# Side-chain edits in a minibinder against EthD

The binder covers a mostly helical surface of EthD, the ethyl tert-butyl ether degradation protein of an unclassified Novosphingobium. Polar and nonpolar side chains mingle across this patch, which also takes in nearby loop and strand residues.

Target sequence: MLKLAILVRRNPALTRQQFREYLSTHHAALVRACPASSVYVRRYVQSFVQPDEHQSHDGSAVRYDALVELWFDDLQQMQAFYTDPDYVANVKPDEPNFADIANCSFMITEENRVV

Starting minibinder, 75 residues: DEEKKLFLEIMKDIYHVDEEELSKFFGEEQFDKQFDLFLENIKKLSPEQKEKFYKTMIEKYPSMDESPLFKEAMQ

The two are predicted to dock like this:
């Protein structure tokens, strides 16, 4: 099992509320409508920074507005999803509408369950 | 070859990584399998889906019009 973690910085044209609404409704609907999602994605979770938690414990601003996590069986399935022509045509182009892409971080991870 | 170079550029943009980082995810065999799968998935698209895919891709990757394998998949 492989997890892609995406730290998302919102498009600065959006408020945090507009970002949450757009990502959780419009973009999520595009993902659900993409046939490749049911074939390759085992779990998809969007986690939004709580309204009163946009400052870190050291007083600095929290750098990202959301954590998006996707689970795949392996790297091959993740690659097949993100290179799917329907995903590339219909889902990928929506990213700039909610994300500051250059300031997002993408991490391919292996989970270690501690508890 | 030129078609695999085009696919490499598409992959770099999709994963938002440079070629060095991308090579950590692909061996030569895995890259070829993903390229073949990409072409097969294009062939399976409906005519409407193919048109939308083409319009989206050609704007960013104009060399797709010069690629025999991509043109064949779009038929």
């Amino acid at each position: 099992m492989l997890k892609l973690a995406i730290l998302v910085r919102r498009n600065p044209a959006l408020t945090r509320q507009q970002f949450r609404e757009y990502l959780s409704t419009h973009h999520a609907a595009l993902v659900r409508a993409c046939p490749a999602s049911s074939v390759y994605v085992r779990r998809y979770v969007q986690s939004f920074v709580q309204p009163d938690e946009h400052q870190s414990h050291d007083g600095s601003a929290v750098r990202y507005d959301a954590l998006v996590e996707l689970w795949f069986d392996d790297l091959q399935q993740m690659q097949a999803f993100y290179t799917d022509p329907d995903y590339v045509a219909n889902v990928k182009p929506d990213e700039p509408n909610f994300a500051d892409i250059a300031n997002c971080s993408f991490m391919i991870t292996e989970e270690n369950r501690v508890v | 070859d030129e078609e695999k170079k085009l696919f490499l550029e598409i992959m770099k943009d999709i994963y938002h990584v440079d070629e060095e980082e991308l090579s950590k995810f692909f061996g030569e065999e895995q890259f070829d399998k993903q390229f073949d799968l990409f072409l097969e998935n294009i062939k399976k698209l409906s005519p409407e889906q193919k048109e939308k895919f083409y319009k989206t891709m050609i704007e960013k990757y104009p060399s797709m019009d010069e690629s025999p394998l991509f043109k064949e998949a779009m038929q």

All structures and outcomes here are computer predictions, untested by experiment. Each candidate is made from the best design so far, called the template, and is compared with it. Edits always refer to the binder.

## Helix 2 and the loop after helix 3

The first candidate carries F25->I and scores about level with the starting design. A branched aliphatic side chain replaces an aromatic ring in helix 2, but neither design can be placed reliably on the target, so there are no contacts to compare. The starting design remains the template.

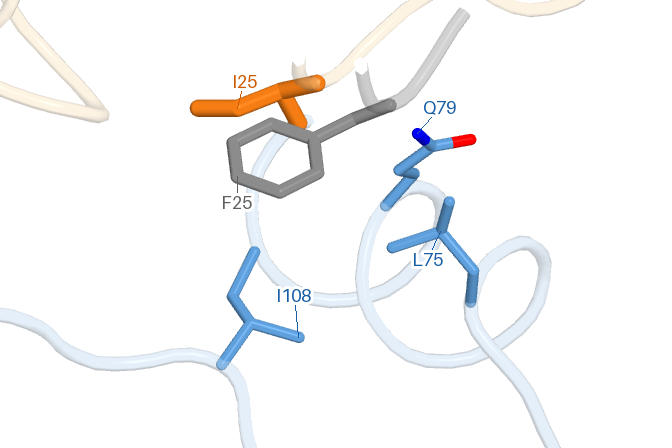
Binder edit F25->I, with the old side chain in gray, the new one in orange, and target L75, Q79 and I108 in blue. Only one of the repeated predictions is pictured each time, with dashes for its possible hydrogen bonds; the discussion ignores those that don't recur across predictions.

With L45->M, predicted affinity rises. The binder now takes up a defined position, with the methionine, in the loop after helix 3, lying against target P85 and D86. Being longer and more flexible than leucine, it may reach this surface more easily. This candidate becomes the template.

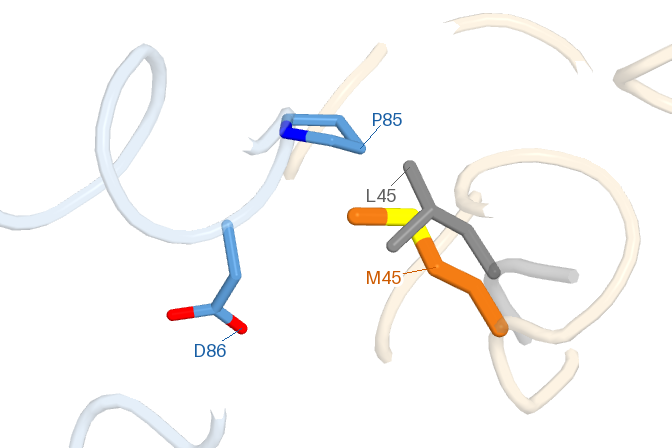
Binder edit L45->M with target P85 and D86.

## Helices 1 and 3 and their neighboring loops

The pair I14->V and G27->S comes out ahead in the prediction, and both edits are kept. In helix 1, isoleucine touches target Y82, V88 and K92; the smaller valine keeps the Y82 contact and the backbone hydrogen bond to K92. Loop position 27 has no consistent target partner before or after, and binder Q30 loses a hydrogen bond to target Q79. Less bulk may help helix 1 settle, but neither edit can be credited alone.

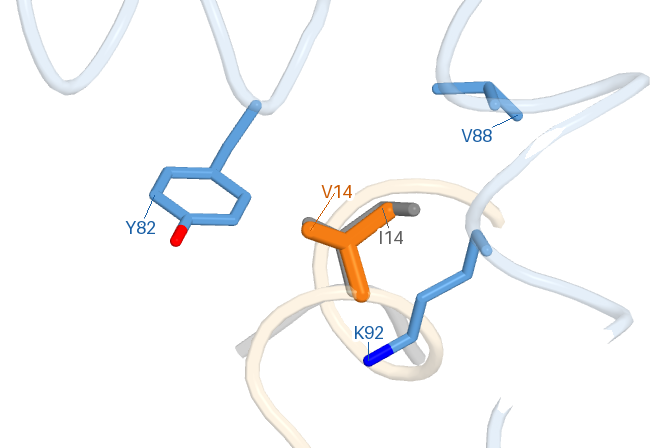
Binder edit I14->V with target Y82, V88 and K92.

K33->R is predicted to be harmless but brings no gain, and the template keeps lysine. Both positively charged side chains only graze target Q76 from helix 3, which suggests a peripheral position.

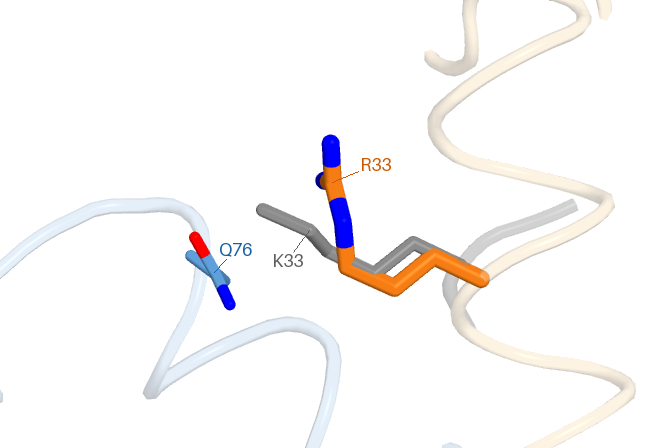
Binder edit K33->R beside target Q76.

The reversal M45->L scores below the template. Leucine still meets target P85 but no longer reaches D86. Meanwhile, binder F25 trades its packing against target L75, M78 and Q79 for a backbone hydrogen bond to Q79. Methionine stays, and its reach appears to influence how even helix 2 is seated.

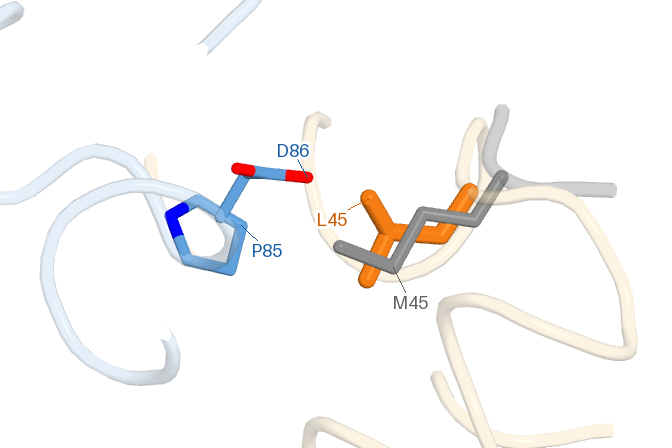
Binder edit M45->L with target P85 and D86.

Combining M11->Q with F38->V gives a far poorer predicted binder. In the template, M11 of helix 1 rests on target T83, and F38 of helix 3 covers target D84 and P85. The candidate has no dependable placement at all. Making one nonpolar side chain polar while shrinking another plausibly removes too much packing surface, although this candidate cannot divide the blame.

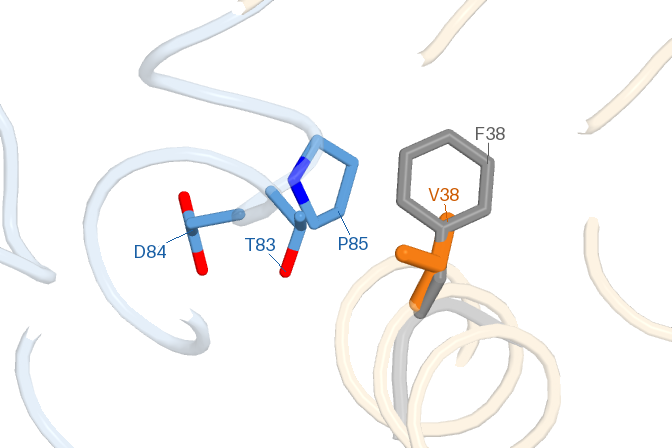
Binder edit F38->V with target T83, D84 and P85.

Predicted affinity falls sharply with F26->N. In the loop after helix 2, ring packing against target Q79 gives way to a hydrogen bond with the same residue. Binder F25 lets go of target M78 and Q79, and binder Q34 loses its hydrogen bond to target T83. New contacts, from binder Y15 to target M78 and Q79 and from the binder's D13 backbone to target K92, do not compensate. The ring probably supports the surrounding interface in a way a small amide cannot.

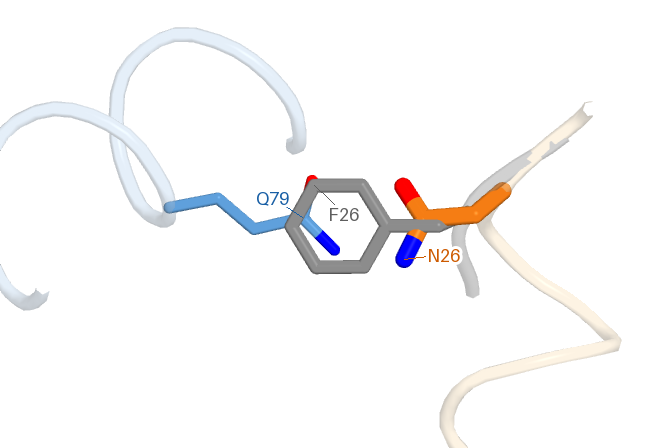
Binder edit F26->N beside target Q79.

F7->Y is predicted to be harmful. Phenylalanine in helix 1 sits against target T83, whereas tyrosine hardly makes contact. The added hydroxyl needs both room and a polar partner, and this site may not supply them.

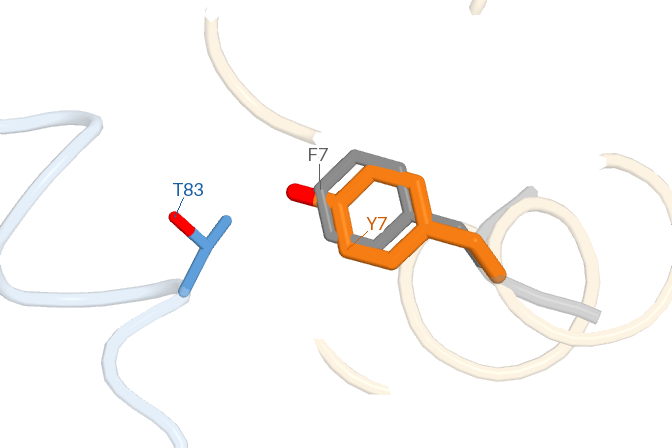
Binder edit F7->Y beside target T83.

## Helix 4, helix 1 and the loop after helix 1

V17->M yields a better predicted binder and is carried forward. Neither side chain engages the target consistently from this loop, though binder Y15 gains a hydrogen bond to the backbone of target Q79. The effect may be indirect, through the shape of the loop; the contacts do not settle it.

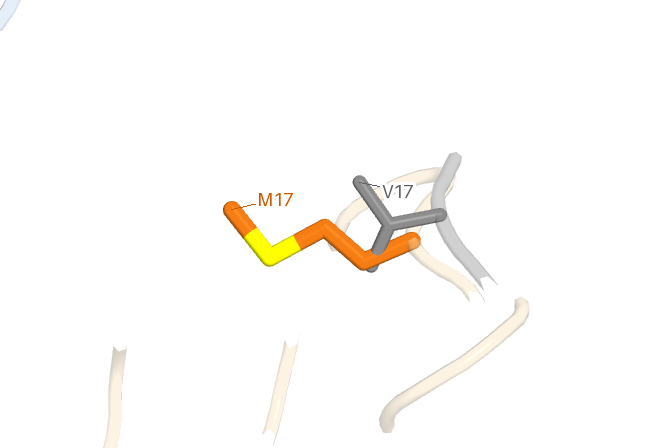
Binder edit V17->M, with no target residue near enough to be drawn.

Q49->K leaves predicted affinity about the same and is not adopted. Glutamine in helix 4 brushes target P35, while lysine forms a salt bridge with target D86. Exposed charge pairs often repay little more than the cost of displacing water, which may be the case here.

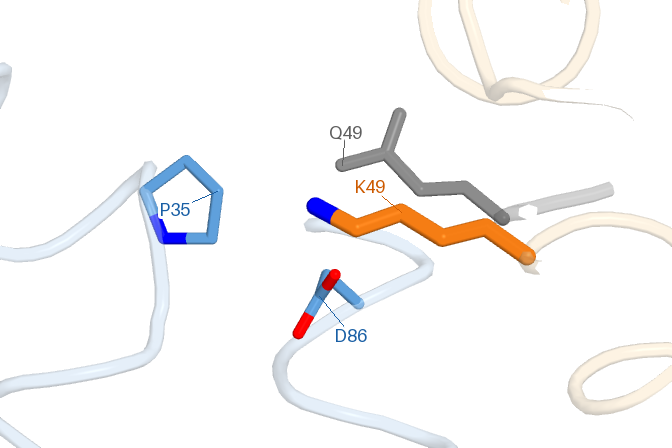
Binder edit Q49->K with target P35 and D86.

The candidate with H16->Y comes out far behind in the prediction. Histidine, just after helix 1, hydrogen-bonds to target K92 and nestles against K92 and I101. Tyrosine bonds to target K92 and E95 and lies against E95, I101 and F106, but the binder shifts. Binder D13, Y15 and M17 gain contacts with target K92, M78 and I108, respectively, while binder F7 and M11 leave target T83 and binder I10 leaves target V88. The larger ring seems to fit only by prying part of helix 1 away.

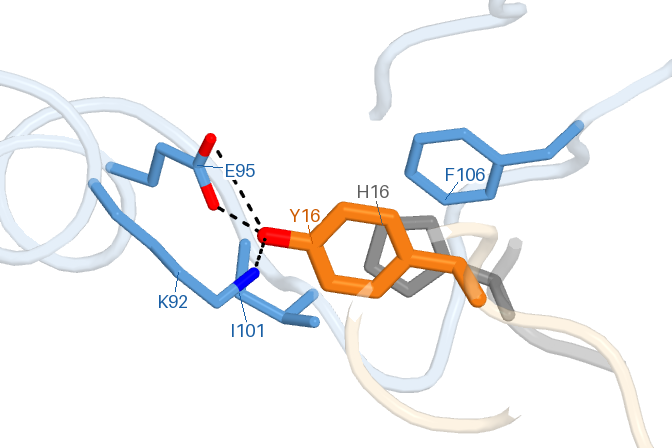
Binder edit H16->Y with target K92, E95, I101 and F106.

M11->N scores on a par with the template, which stays unchanged. The shorter, polar side chain scarcely reaches target T83. Binder V14 and F38 lose their current contacts with target V88 and D84, respectively, and binder Y15 loses its bond to target Q79. This tolerance hints that F38->V drives the earlier loss alongside M11->Q, although glutamine need not behave like asparagine.

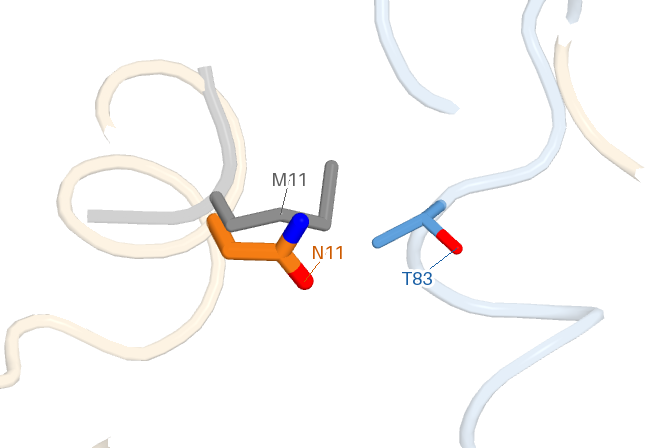
Binder edit M11->N beside target T83.

Together, F7->L and Q49->E are predicted to be very harmful. In the template, these positions meet target T83 and, faintly, P35; the candidate no longer docks in a reliable way. Leucine removes an aromatic face, and glutamate may bring a negative charge near target D86. Either or both could be responsible.

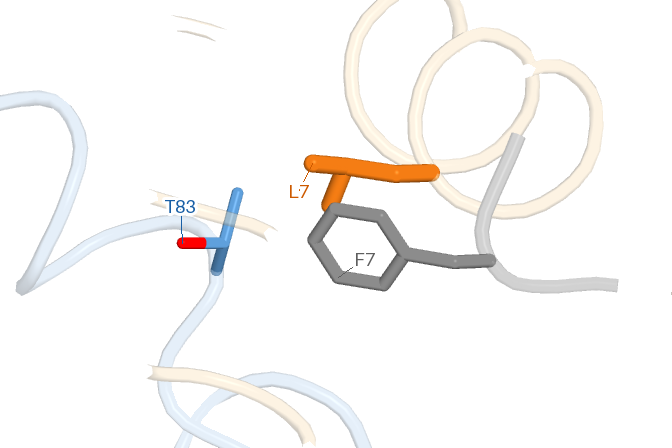
Binder edit F7->L beside target T83.

A candidate with K52->Y and F53->L, both in helix 4, scores far below the template. Position 52 keeps its contact with target N90, but position 53, which spans target P85 and A89 as phenylalanine, reaches only P85 as leucine. Binder V14 and M57 also come away from target V88, and binder F38 from target T83. Poorer coverage of this largely nonpolar patch is a likely cause, though the tyrosine may contribute.

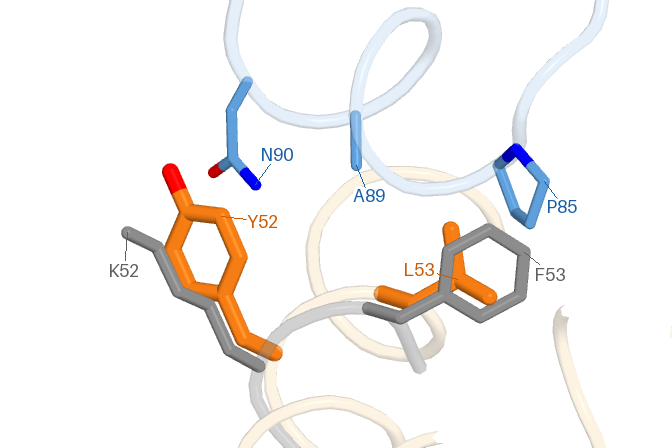
Binder edits F53->L and K52->Y with target P85, A89 and N90.

## Around target Q79, Y82 and T83

Predicted affinity falls when Q34->S and N41->M are made together in helix 3. Glutamine lies along target Q79 and A80 and hydrogen-bonds to T83, whereas serine only skims T83. Position 41 touches target P85 either way, and binder I10 loses target V88. Serine may be too short for the job, but the edits are not tested separately.

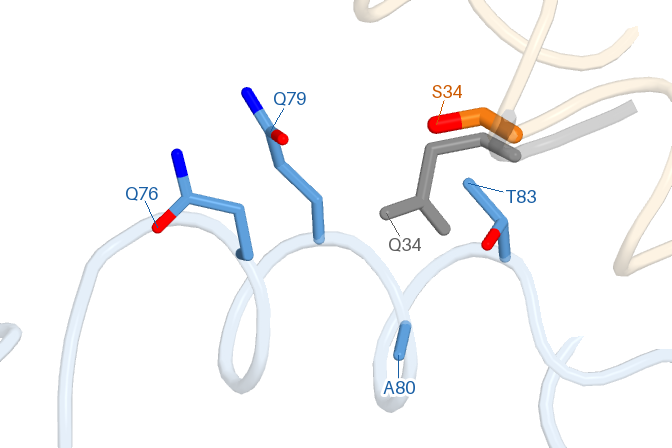
Binder edit Q34->S with target Q76, Q79, A80 and T83.

Q34->N is predicted to be helpful and enters the template. Asparagine gives up target A80 but both packs against and hydrogen-bonds to target Q79 and T83. An amide on a shorter stem seems well placed to bridge these polar residues. Binder Y15 loses its bond to the target's Q79 backbone, again suggesting that this bond is dispensable.

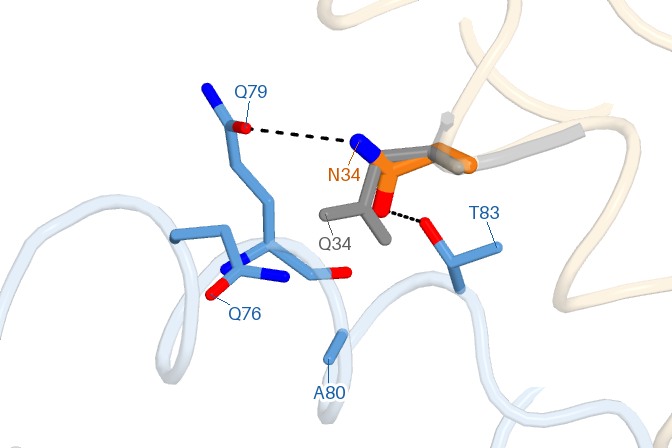
Binder edit Q34->N with target Q76, Q79, A80 and T83.

Y15->F comes out behind in the prediction. Either ring rests on target Y82 from helix 1, so the local contact does not explain the result. Farther off, binder N34 leaves target T83 and bonds to target Q76, binder L37 loses target A80, and binder K52 gains a hydrogen bond to target N90. The hydroxyl may indirectly help to position helix 3, and tyrosine is retained.

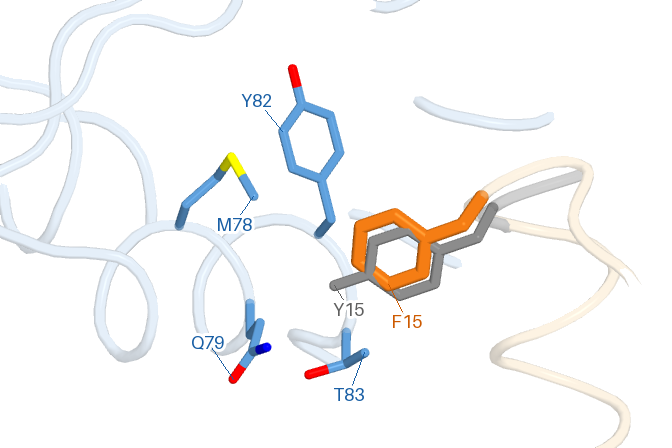
Binder edit Y15->F with target M78, Q79, Y82 and T83.

## The interface as a whole

The best design carries I14->V, V17->M, G27->S, Q34->N and L45->M. It is a far better predicted binder than the starting design, and its interface is modelled with confidence.

Final sequence: DEEKKLFLEIMKDVYHMDEEELSKFFSEEQFDKNFDLFLENIKKMSPEQKEKFYKTMIEKYPSMDESPLFKEAMQ

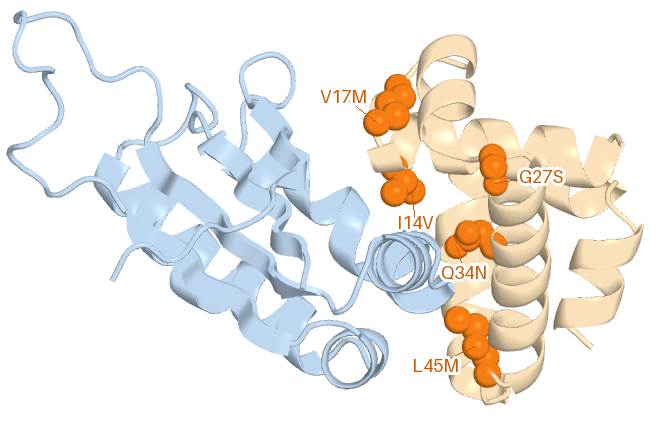
The final complex, with the target in pale blue, the binder in pale orange, and side chains that differ from the start as orange spheres.

The predictions favor broad nonpolar coverage of target P85, V88 and A89, supplied by binder I10, V14, F38, I42, M45, F53 and M57. Methionine, which extends to target D86, is preferred over leucine at binder position 45. Aromatic rings cover much of the remaining surface: binder F7 on target T83, binder Y15 on target Y82, binder F26 on target Q79, and binder F25 on target L75, M78, Q79 and I108. The favored polar groups are of moderate size, with binder N34 bridging target Q79 and T83, and binder H16 bonding to target K92 and E95. Methionine is also preferred at binder position 17, despite making no regular contact, while positions 11, 33 and 49 tolerate asparagine, arginine and lysine, respectively.

On the binder, the predictions argue against tyrosine at 7 or 16, asparagine at 26 and phenylalanine at 15. Leucine at 7 or 53, valine at 38 and serine at 34 are also suspect, though only from paired edits. On this surface, a new hydrogen bond or salt bridge is not enough by itself to raise predicted affinity, particularly when the surrounding packing is disturbed.